Client: My target is the ribonuclease P protein component: MQNFKYPKEEKLKKTNEIALLFEKGKWRTCENLRIILLKDKPSLPIESSKFGVSVSKRYFKKAVHRNRVKRLLRECYRLHKDLYKESFGEKTLAMLFWVSPEMPQKFQDVEVQFIRLCQSQKK

My starting nanobody, numbered sequentially along the chain, is: QVQLQESGGGLVQPGGSLRLSCAASGFTYYEVNAYWVRQAPEKGLEWVSTIVIDVETIFYADSVKGRFTVSRDNAKNTLYLQMNSLKPEDAAQYYCAKKAADPSGRQRTYRGQGTQVTVSS

Predicted starting complex, target first:
């Protein structure tokens, strides 16, 4: 059975992990998605995989709109975690951003971009 | 040609305020995030704050949250760190850094020389 969960221990929340991610991570962009990602390395080991999402007040002034987009981003991770790990590695820190003022009409509008983002890393 | 210059450090009493500036020049097309770090004597670098430039989302270390504020002046290409309610623990050399992509897409970090903040009673 594939793991479609997004449990508490996979959530990026700790200050030191966020700091490390933004200091050492690398940005990638695909359409309306941007991700900053730090892969496990012998010189900079990652203890466990952490994933977070962000939607800026710059794009959506109302919290209900930001939270809707955040839920869609988390859903992409939950449903495509195997592809995500295959594309970026087994141990990573990452934060995924939606970088557009346009509200997605449906989950599939975000999902397609997420899959493309993951697939672009295999090259 | 990329240069960052911090300024605004100095001596302040506990509870006081300072505003640090980070002026940037010579940057290429893709500034992606900027951050403040600090280093006290006999300590490693401590992250203070990060701003994700194009989305204007700001993250703070727990130790400074509520007391420090990051802002930008795009016309002057300058980042600011407003530091209020300063504590002796905040005394450090403060560095501004920026992560940017060059035209080939390679991402690099640029760091200034730092500015010293001293907090004494």
């Amino acid at each position: 059975m594939q793991n479609f969960k997004y449990p508490k221990e996979e959530k990026l929340k700790k200050t030191n992990e966020i700091a490390l991610l933004f200091e050492k991570g690398k940005w990638r962009t695909c359409e309306n998605l941007r991700i900053i990602l730090l892969k496990d390395k012998p010189s900079l080991p990652i203890e466990s995989s952490k994933f977070g999402v962000s939607v800026s007040k710059r794009y959506f002034k109302k919290a209900v709109h930001r939270n809707r987009v955040k839920r869609l981003l988390r859903e992409c991770y939950r449903l495509h975690k195997d592809l995500y790990k295959e594309s970026f590695g087994e141990k990573t820190l990452a934060m995924l951003f939606w970088v557009s003022p346009e509200m997605p009409q449906k989950f599939q509008d975000v999902e397609v971009q997420f899959i493309r983002l993951c697939q672009s890393q295999k090259k | 040609q990329v240069q960052l210059q911090e300024s605004g450090g100095g001596l302040v009493q506990p509870g006081g305020s300072l505003r640090l500036s980070c002026a940037a020049s010579g940057f290429t097309y893709y500034e992606v995030n900027a951050y403040w770090v600090r280093q006290a004597p006999e300590k490693g670098l401590e992250w203070v704050s990060t701003i994700v430039i194009d989305v204007e989302t700001i993250f703070y270390a727990d130790s400074v949250k509520g007391r420090f504020t990051v802002s930008r002046d795009n016309a002057k290409n300058t980042l600011y760190l407003q530091m209020n309610s300063l504590k002796p623990e905040d005394a450090a050399q403060y560095y501004c850094a920026k992560k940017a992509a060059d035209p080939s897409g390679r991402q690099r970090t640029y760091r200034g020389q730092g500015t010293q903040v001293t907090v004494s009673s």

Consultant: All structures and binding outcomes discussed here are computed predictions, not measurements.

Client: Tell me whether the V52L/F59W/Q107Y variant gains or loses affinity for the target.

Consultant: It is predicted to lose a great deal. In the starting binder, Val52 and Phe59 both rest against target Phe22, while binder Gln107 lies along target Lys26 and Trp27 and hydrogen-bonds to the latter's backbone. The variant has no reliable pose. Three larger side chains may crowd the interface, but their effects cannot be separated. The starting design remains the baseline.

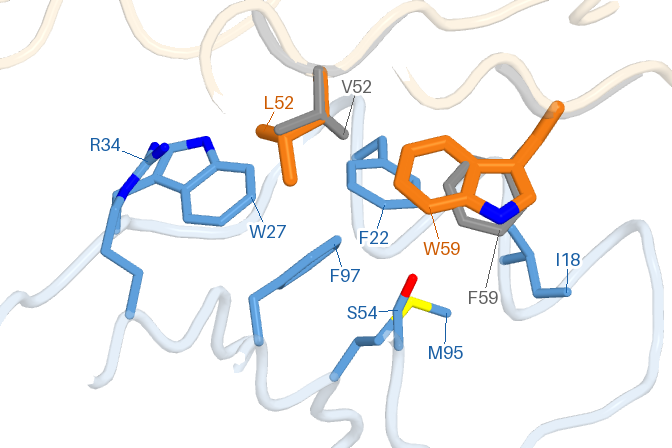
F59W and V52L laid onto the earlier pose, with old side chains gray, new ones orange and target residues, including Phe22, Trp27 and Met95, blue. In every panel, a dashed line is a polar contact in that particular model; the text goes by what most predictions agree on, which may be fewer bonds.

Client: Explain what V52M/D54E does to binding.

Consultant: It severely impairs predicted binding, so the baseline stays. Binder Val52 sits among target Phe22, Trp27 and Phe97, and binder Asp54 forms a salt bridge with target Arg34. The variant cannot be placed with confidence. Glutamate preserves the charge, so a long methionine in a snug aromatic site is the likelier culprit, though that is an inference.

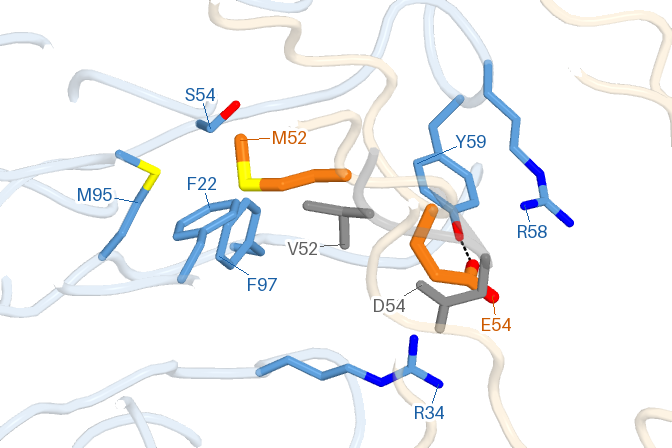
D54E and V52M near target Phe22, Arg34, Arg58 and Phe97.

Client: In short, what is the expected effect of V32L/N33S/D54E?

Consultant: It is expected to enhance binding greatly, and becomes the baseline. Binder Leu32 leans on target Trp27, as valine did. Binder Glu54 keeps the salt bridge to target Arg34 and the backbone hydrogen bond to target Arg58, and its longer side chain also reaches target Val99. Binder Ser33 gives up asparagine's hydrogen bonds to target Trp27 and the Phe22 backbone. Better packing at 32 and 54 may outweigh that loss, but the credit belongs to the set.

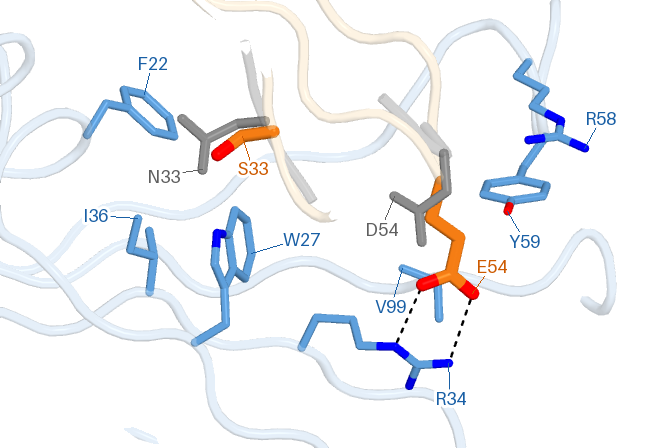
D54E and N33S with target Phe22, Trp27, Arg34 and Val99.

Client: Could L32D/T50V/E54R weaken the interaction?

Consultant: Yes, the prediction is much weaker, and the baseline holds. Binder Asp32 only grazes target Trp27, and binder Val50 loses threonine's contact with target Phe22. Binder Arg54 lies against target Trp27, abandoning glutamate's links to target Arg34, Arg58 and Val99. A positive charge probably suits that arginine-rich patch poorly, just as a carboxylate is a poor substitute for leucine against an aromatic ring.

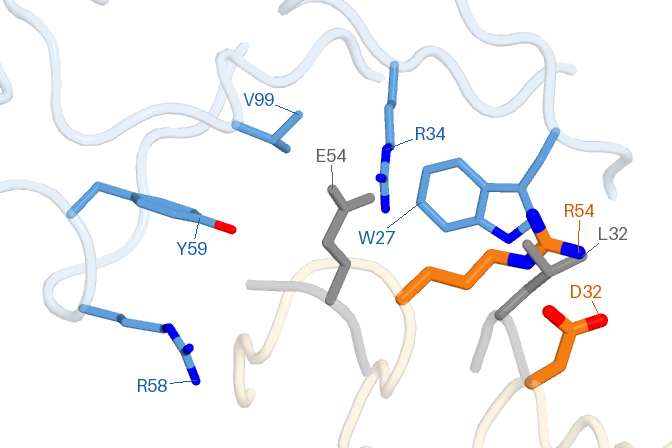
E54R and L32D with target Trp27, Arg34 and Arg58.

Client: Does S33T gain or lose affinity?

Consultant: Neither; predicted affinity is about the same. Binder Thr33 packs against target Trp27, which serine only brushes, but the added contact brings no clear benefit. The baseline keeps Ser33.

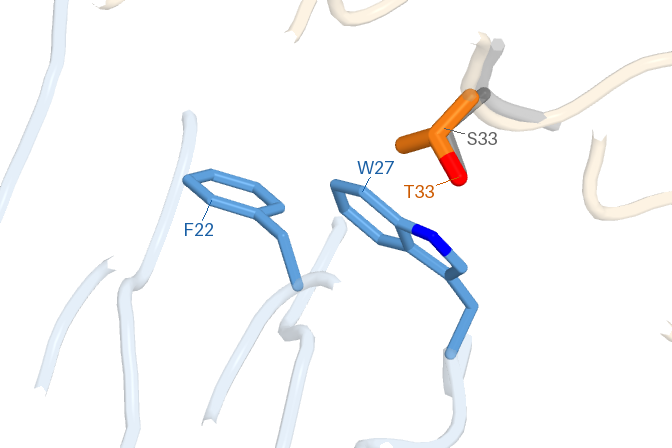
S33T beside target Phe22 and Trp27.

Client: Explain what I58T does to binding.

Consultant: It enhances predicted binding and joins the baseline. Neither isoleucine nor threonine at binder position 58 touches the target consistently, so direct contacts do not explain this. Elsewhere, binder Ser33 now packs against and hydrogen-bonds to target Trp27, and binder Val55 gains packing with target Ser56. The mutation may subtly alter how the loops sit.

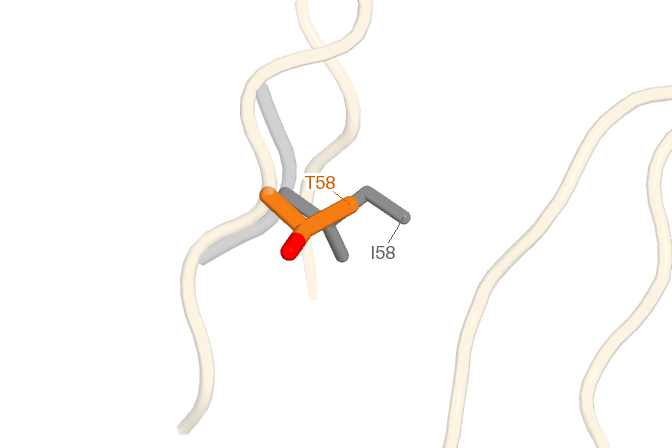
I58T, with no target residue close enough to be drawn.

Client: Briefly, what effect should I expect from T50A/E54F/T57E?

Consultant: Essentially none is expected, so the baseline is unchanged. Binder Ala50 still meets target Phe22. Binder Phe54 trades glutamate's polar links for packing against target Trp27, Arg34 and Val99, while binder Glu57 loses threonine's hydrogen bond to target Ser56. Binder Tyr35 also picks up target Phe22. Added packing may offset the lost polar contacts, which suggests the salt bridge is replaceable.

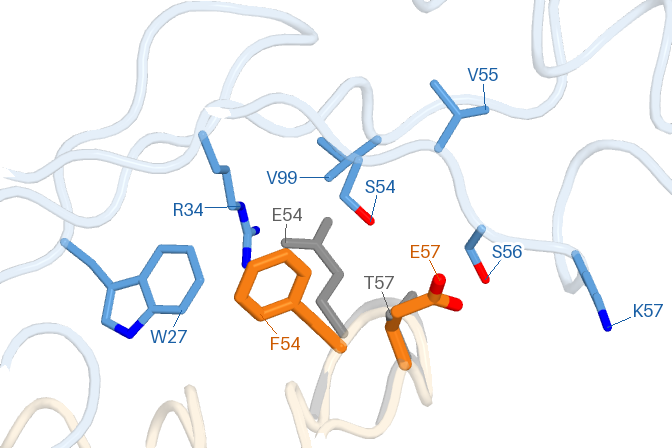
E54F and T57E with target Trp27, Arg34, Ser56 and Val99.

Client: Could F59T weaken the interaction?

Consultant: Yes, it is predicted to weaken it drastically, and is not kept. Binder Phe59 covers a hydrophobic patch of target Phe22, Met95 and Phe97; with threonine, no dependable pose emerges. This mutation stands alone, so the loss traces to position 59. A small polar side chain presumably cannot cover the surface that the ring does.

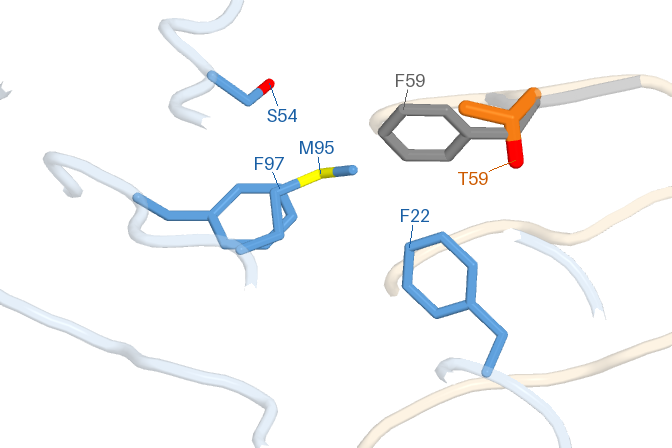
F59T laid onto the earlier pose, near target Phe22, Met95 and Phe97.

Client: Tell me whether S33F/E56D/F59Y gains or loses affinity.

Consultant: It loses heavily in the prediction, leaving the baseline in place. Binder Phe33 contacts target Phe22, Trp27 and Ile36 but lacks serine's hydrogen bond. Shortening binder Glu56 to aspartate breaks its salt bridge with target Arg58. Binder Tyr59 stays on the hydrophobic patch and hydrogen-bonds to target Ser54. Meanwhile, binder Tyr35 loses its packing with target Glu23, and binder Thr57 its hydrogen bond to target Ser56. The new contacts apparently fail to repay these losses.

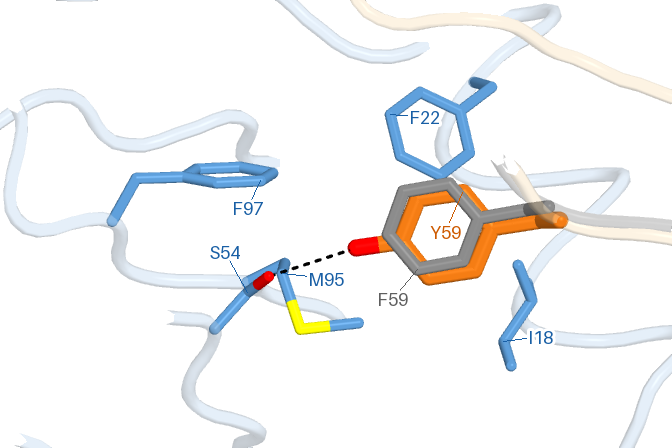
F59Y among target Ile18, Phe22, Ser54 and Met95.

Client: What does Y30K/S33N do to binding?

Consultant: It improves modelled binding, and both mutations enter the baseline. Binder Asn33, the starting residue, hydrogen-bonds to target Trp27 as serine does, but also touches target Phe22 and bonds to its backbone. An amide can both donate and accept hydrogen bonds, which plausibly suits this spot. Binder position 30 has no stable contact before or after, though it could contribute indirectly. Binder Phe59 also exchanges target Phe97 for Ile18, and binder Thr57 loses its bond to target Ser56.

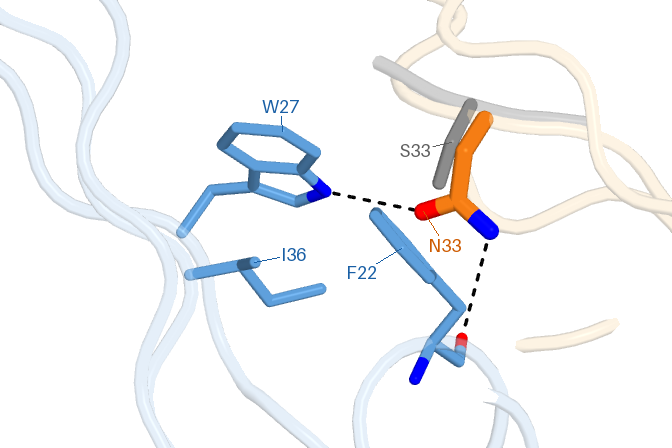
S33N with target Phe22, Trp27 and Ile36.

Client: I need a short answer: what is the expected effect of F59L/K99R?

Consultant: It is expected to diminish binding sharply, so neither mutation is kept. Binder Lys99 hydrogen-bonds to the backbone of target Glu23 and Gly25. Arginine keeps only the first bond and brings its charge near target Lys24, where repulsion is plausible. Binder Leu59 retains target Phe22 and Met95 and swaps Ile18 for Phe97, but offers less surface than the ring. Either mutation could be responsible.

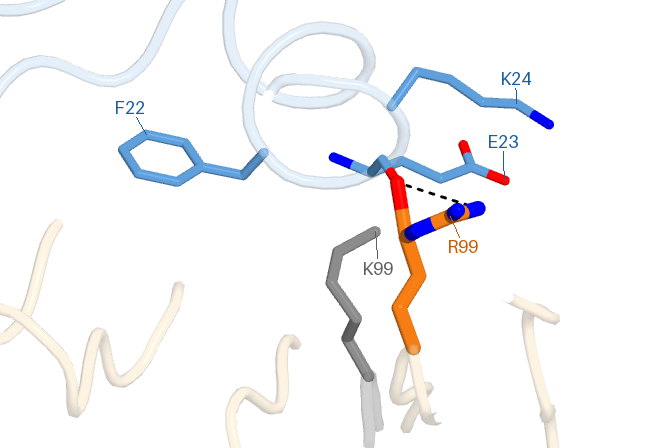
K99R, with the old binder laid onto the new pose, near target Phe22, Glu23 and Lys24.

Client: Could L32Y/N33D/F59V weaken the interaction?

Consultant: Yes, computed binding is far weaker, and the baseline stands. With no trustworthy pose, only the old contacts offer clues. Binder Tyr32 adds bulk where leucine meets target Trp27, binder Asp33 lacks the donor for the bond to the target's Phe22 backbone, and binder Val59 removes the ring from the hydrophobic patch. Any of these might hurt.

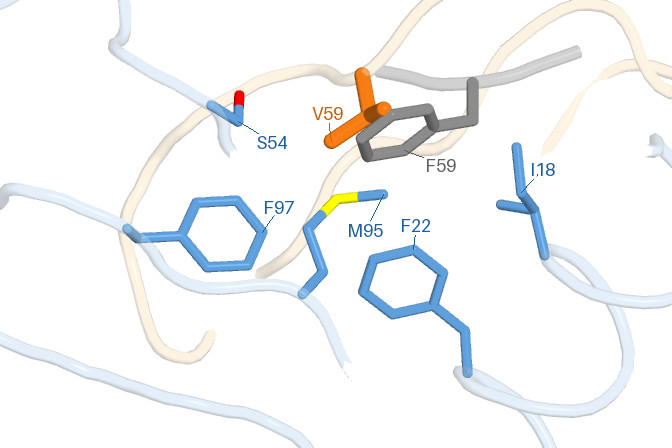
F59V with target Ile18, Phe22, Met95 and Phe97.

Client: Does K99D gain or lose affinity?

Consultant: It suffers a large predicted loss and is set aside. Binder Asp99 makes neither of lysine's bonds to the backbone of target Glu23 and Gly25, and merely skims target Phe22. Binder Asn33 also loses its hold on that phenylalanine, and a few new contacts elsewhere do not compensate. Backbone carbonyls probably favor a long, positive donor here, whereas aspartate is short and negative.

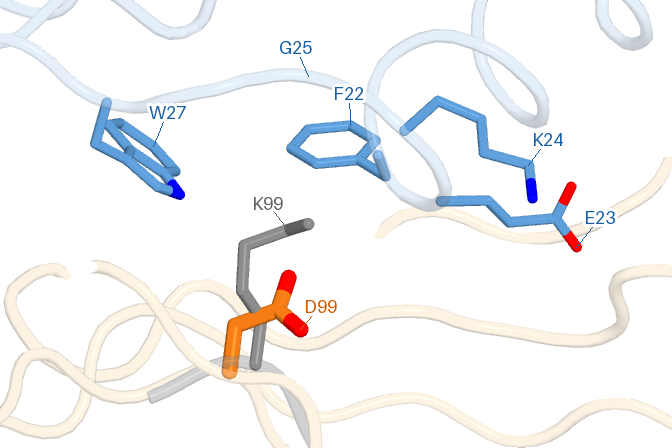
K99D near target Phe22, Glu23 and Gly25.

Client: Explain what N33W/V52S/E54W does to binding.

Consultant: It badly impairs predicted binding, so the baseline stays. No convincing pose is found. Bulky tryptophans replace the binder's hydrogen-bonding Asn33 and salt-bridging Glu54, while serine removes the nonpolar surface that binder Val52 presents to target Phe22, Trp27 and Phe97. Crowding and lost packing are both possible causes.

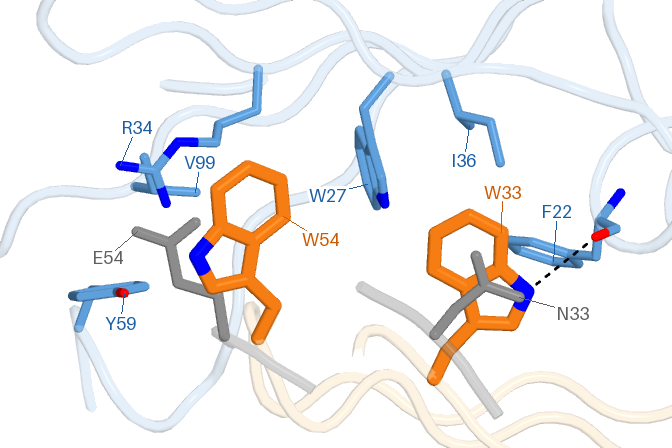
N33W and E54W with target Phe22, Trp27, Arg34 and Val99.

Client: In brief, what is the expected effect of E56W/K99I/Q107I?

Consultant: It is expected to diminish binding greatly, and is not adopted. The variant's placement is uncertain. In the baseline, binder Glu56 pairs with target Arg58, and binder Lys99 and Gln107 bond to the target backbone. The hydrophobic replacements probably forfeit those interactions, though their individual shares are unknown.

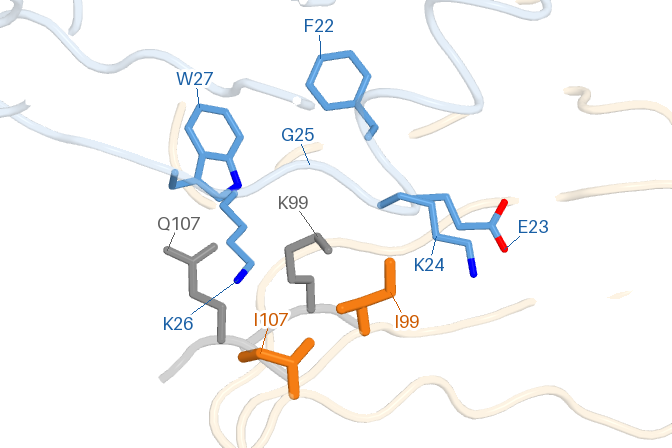
K99I and Q107I with target Glu23, Gly25, Lys26 and Trp27.

Client: Which design ranks best overall?

Consultant: The one carrying Y30K/V32L/D54E/I58T, which has a confidently modelled interface and is predicted to bind far better than the start: QVQLQESGGGLVQPGGSLRLSCAASGFTYKELNAYWVRQAPEKGLEWVSTIVIEVETTFYADSVKGRFTVSRDNAKNTLYLQMNSLKPEDAAQYYCAKKAADPSGRQRTYRGQGTQVTVSS

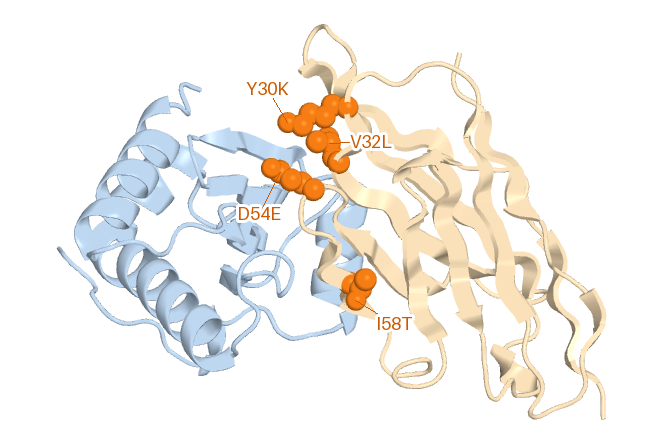
The whole final complex, with the target pale blue, the binder pale orange and side chains that differ from the start as orange spheres.

Client: What does this target want from a binder?

Consultant: The predictions favor close hydrophobic packing around target Phe22, Trp27, Met95 and Phe97, supplied by binder Leu32, Val52, Val55 and Phe59. Every variant replacing Phe59 or Val52 fares much worse, although only F59T isolates the effect.

Around that core, they favor hydrogen bonds to the target backbone from binder Asn33, Lys99 and Gln107, with the clearest evidence for lysine. Binder Glu54 and Glu56 suit target Arg34 and Arg58, though phenylalanine at 54 is tolerated in one combination. Threonine is preferred to isoleucine at binder position 58, despite making no steady contact.

On the binder, the predictions argue against aspartate at 99 and a small polar residue at 59. More tentatively, since those mutations come in groups, they disfavor resizing Val52, putting aspartate at 32 or 56, adding a bulky ring at 33, or placing a positive charge at 54.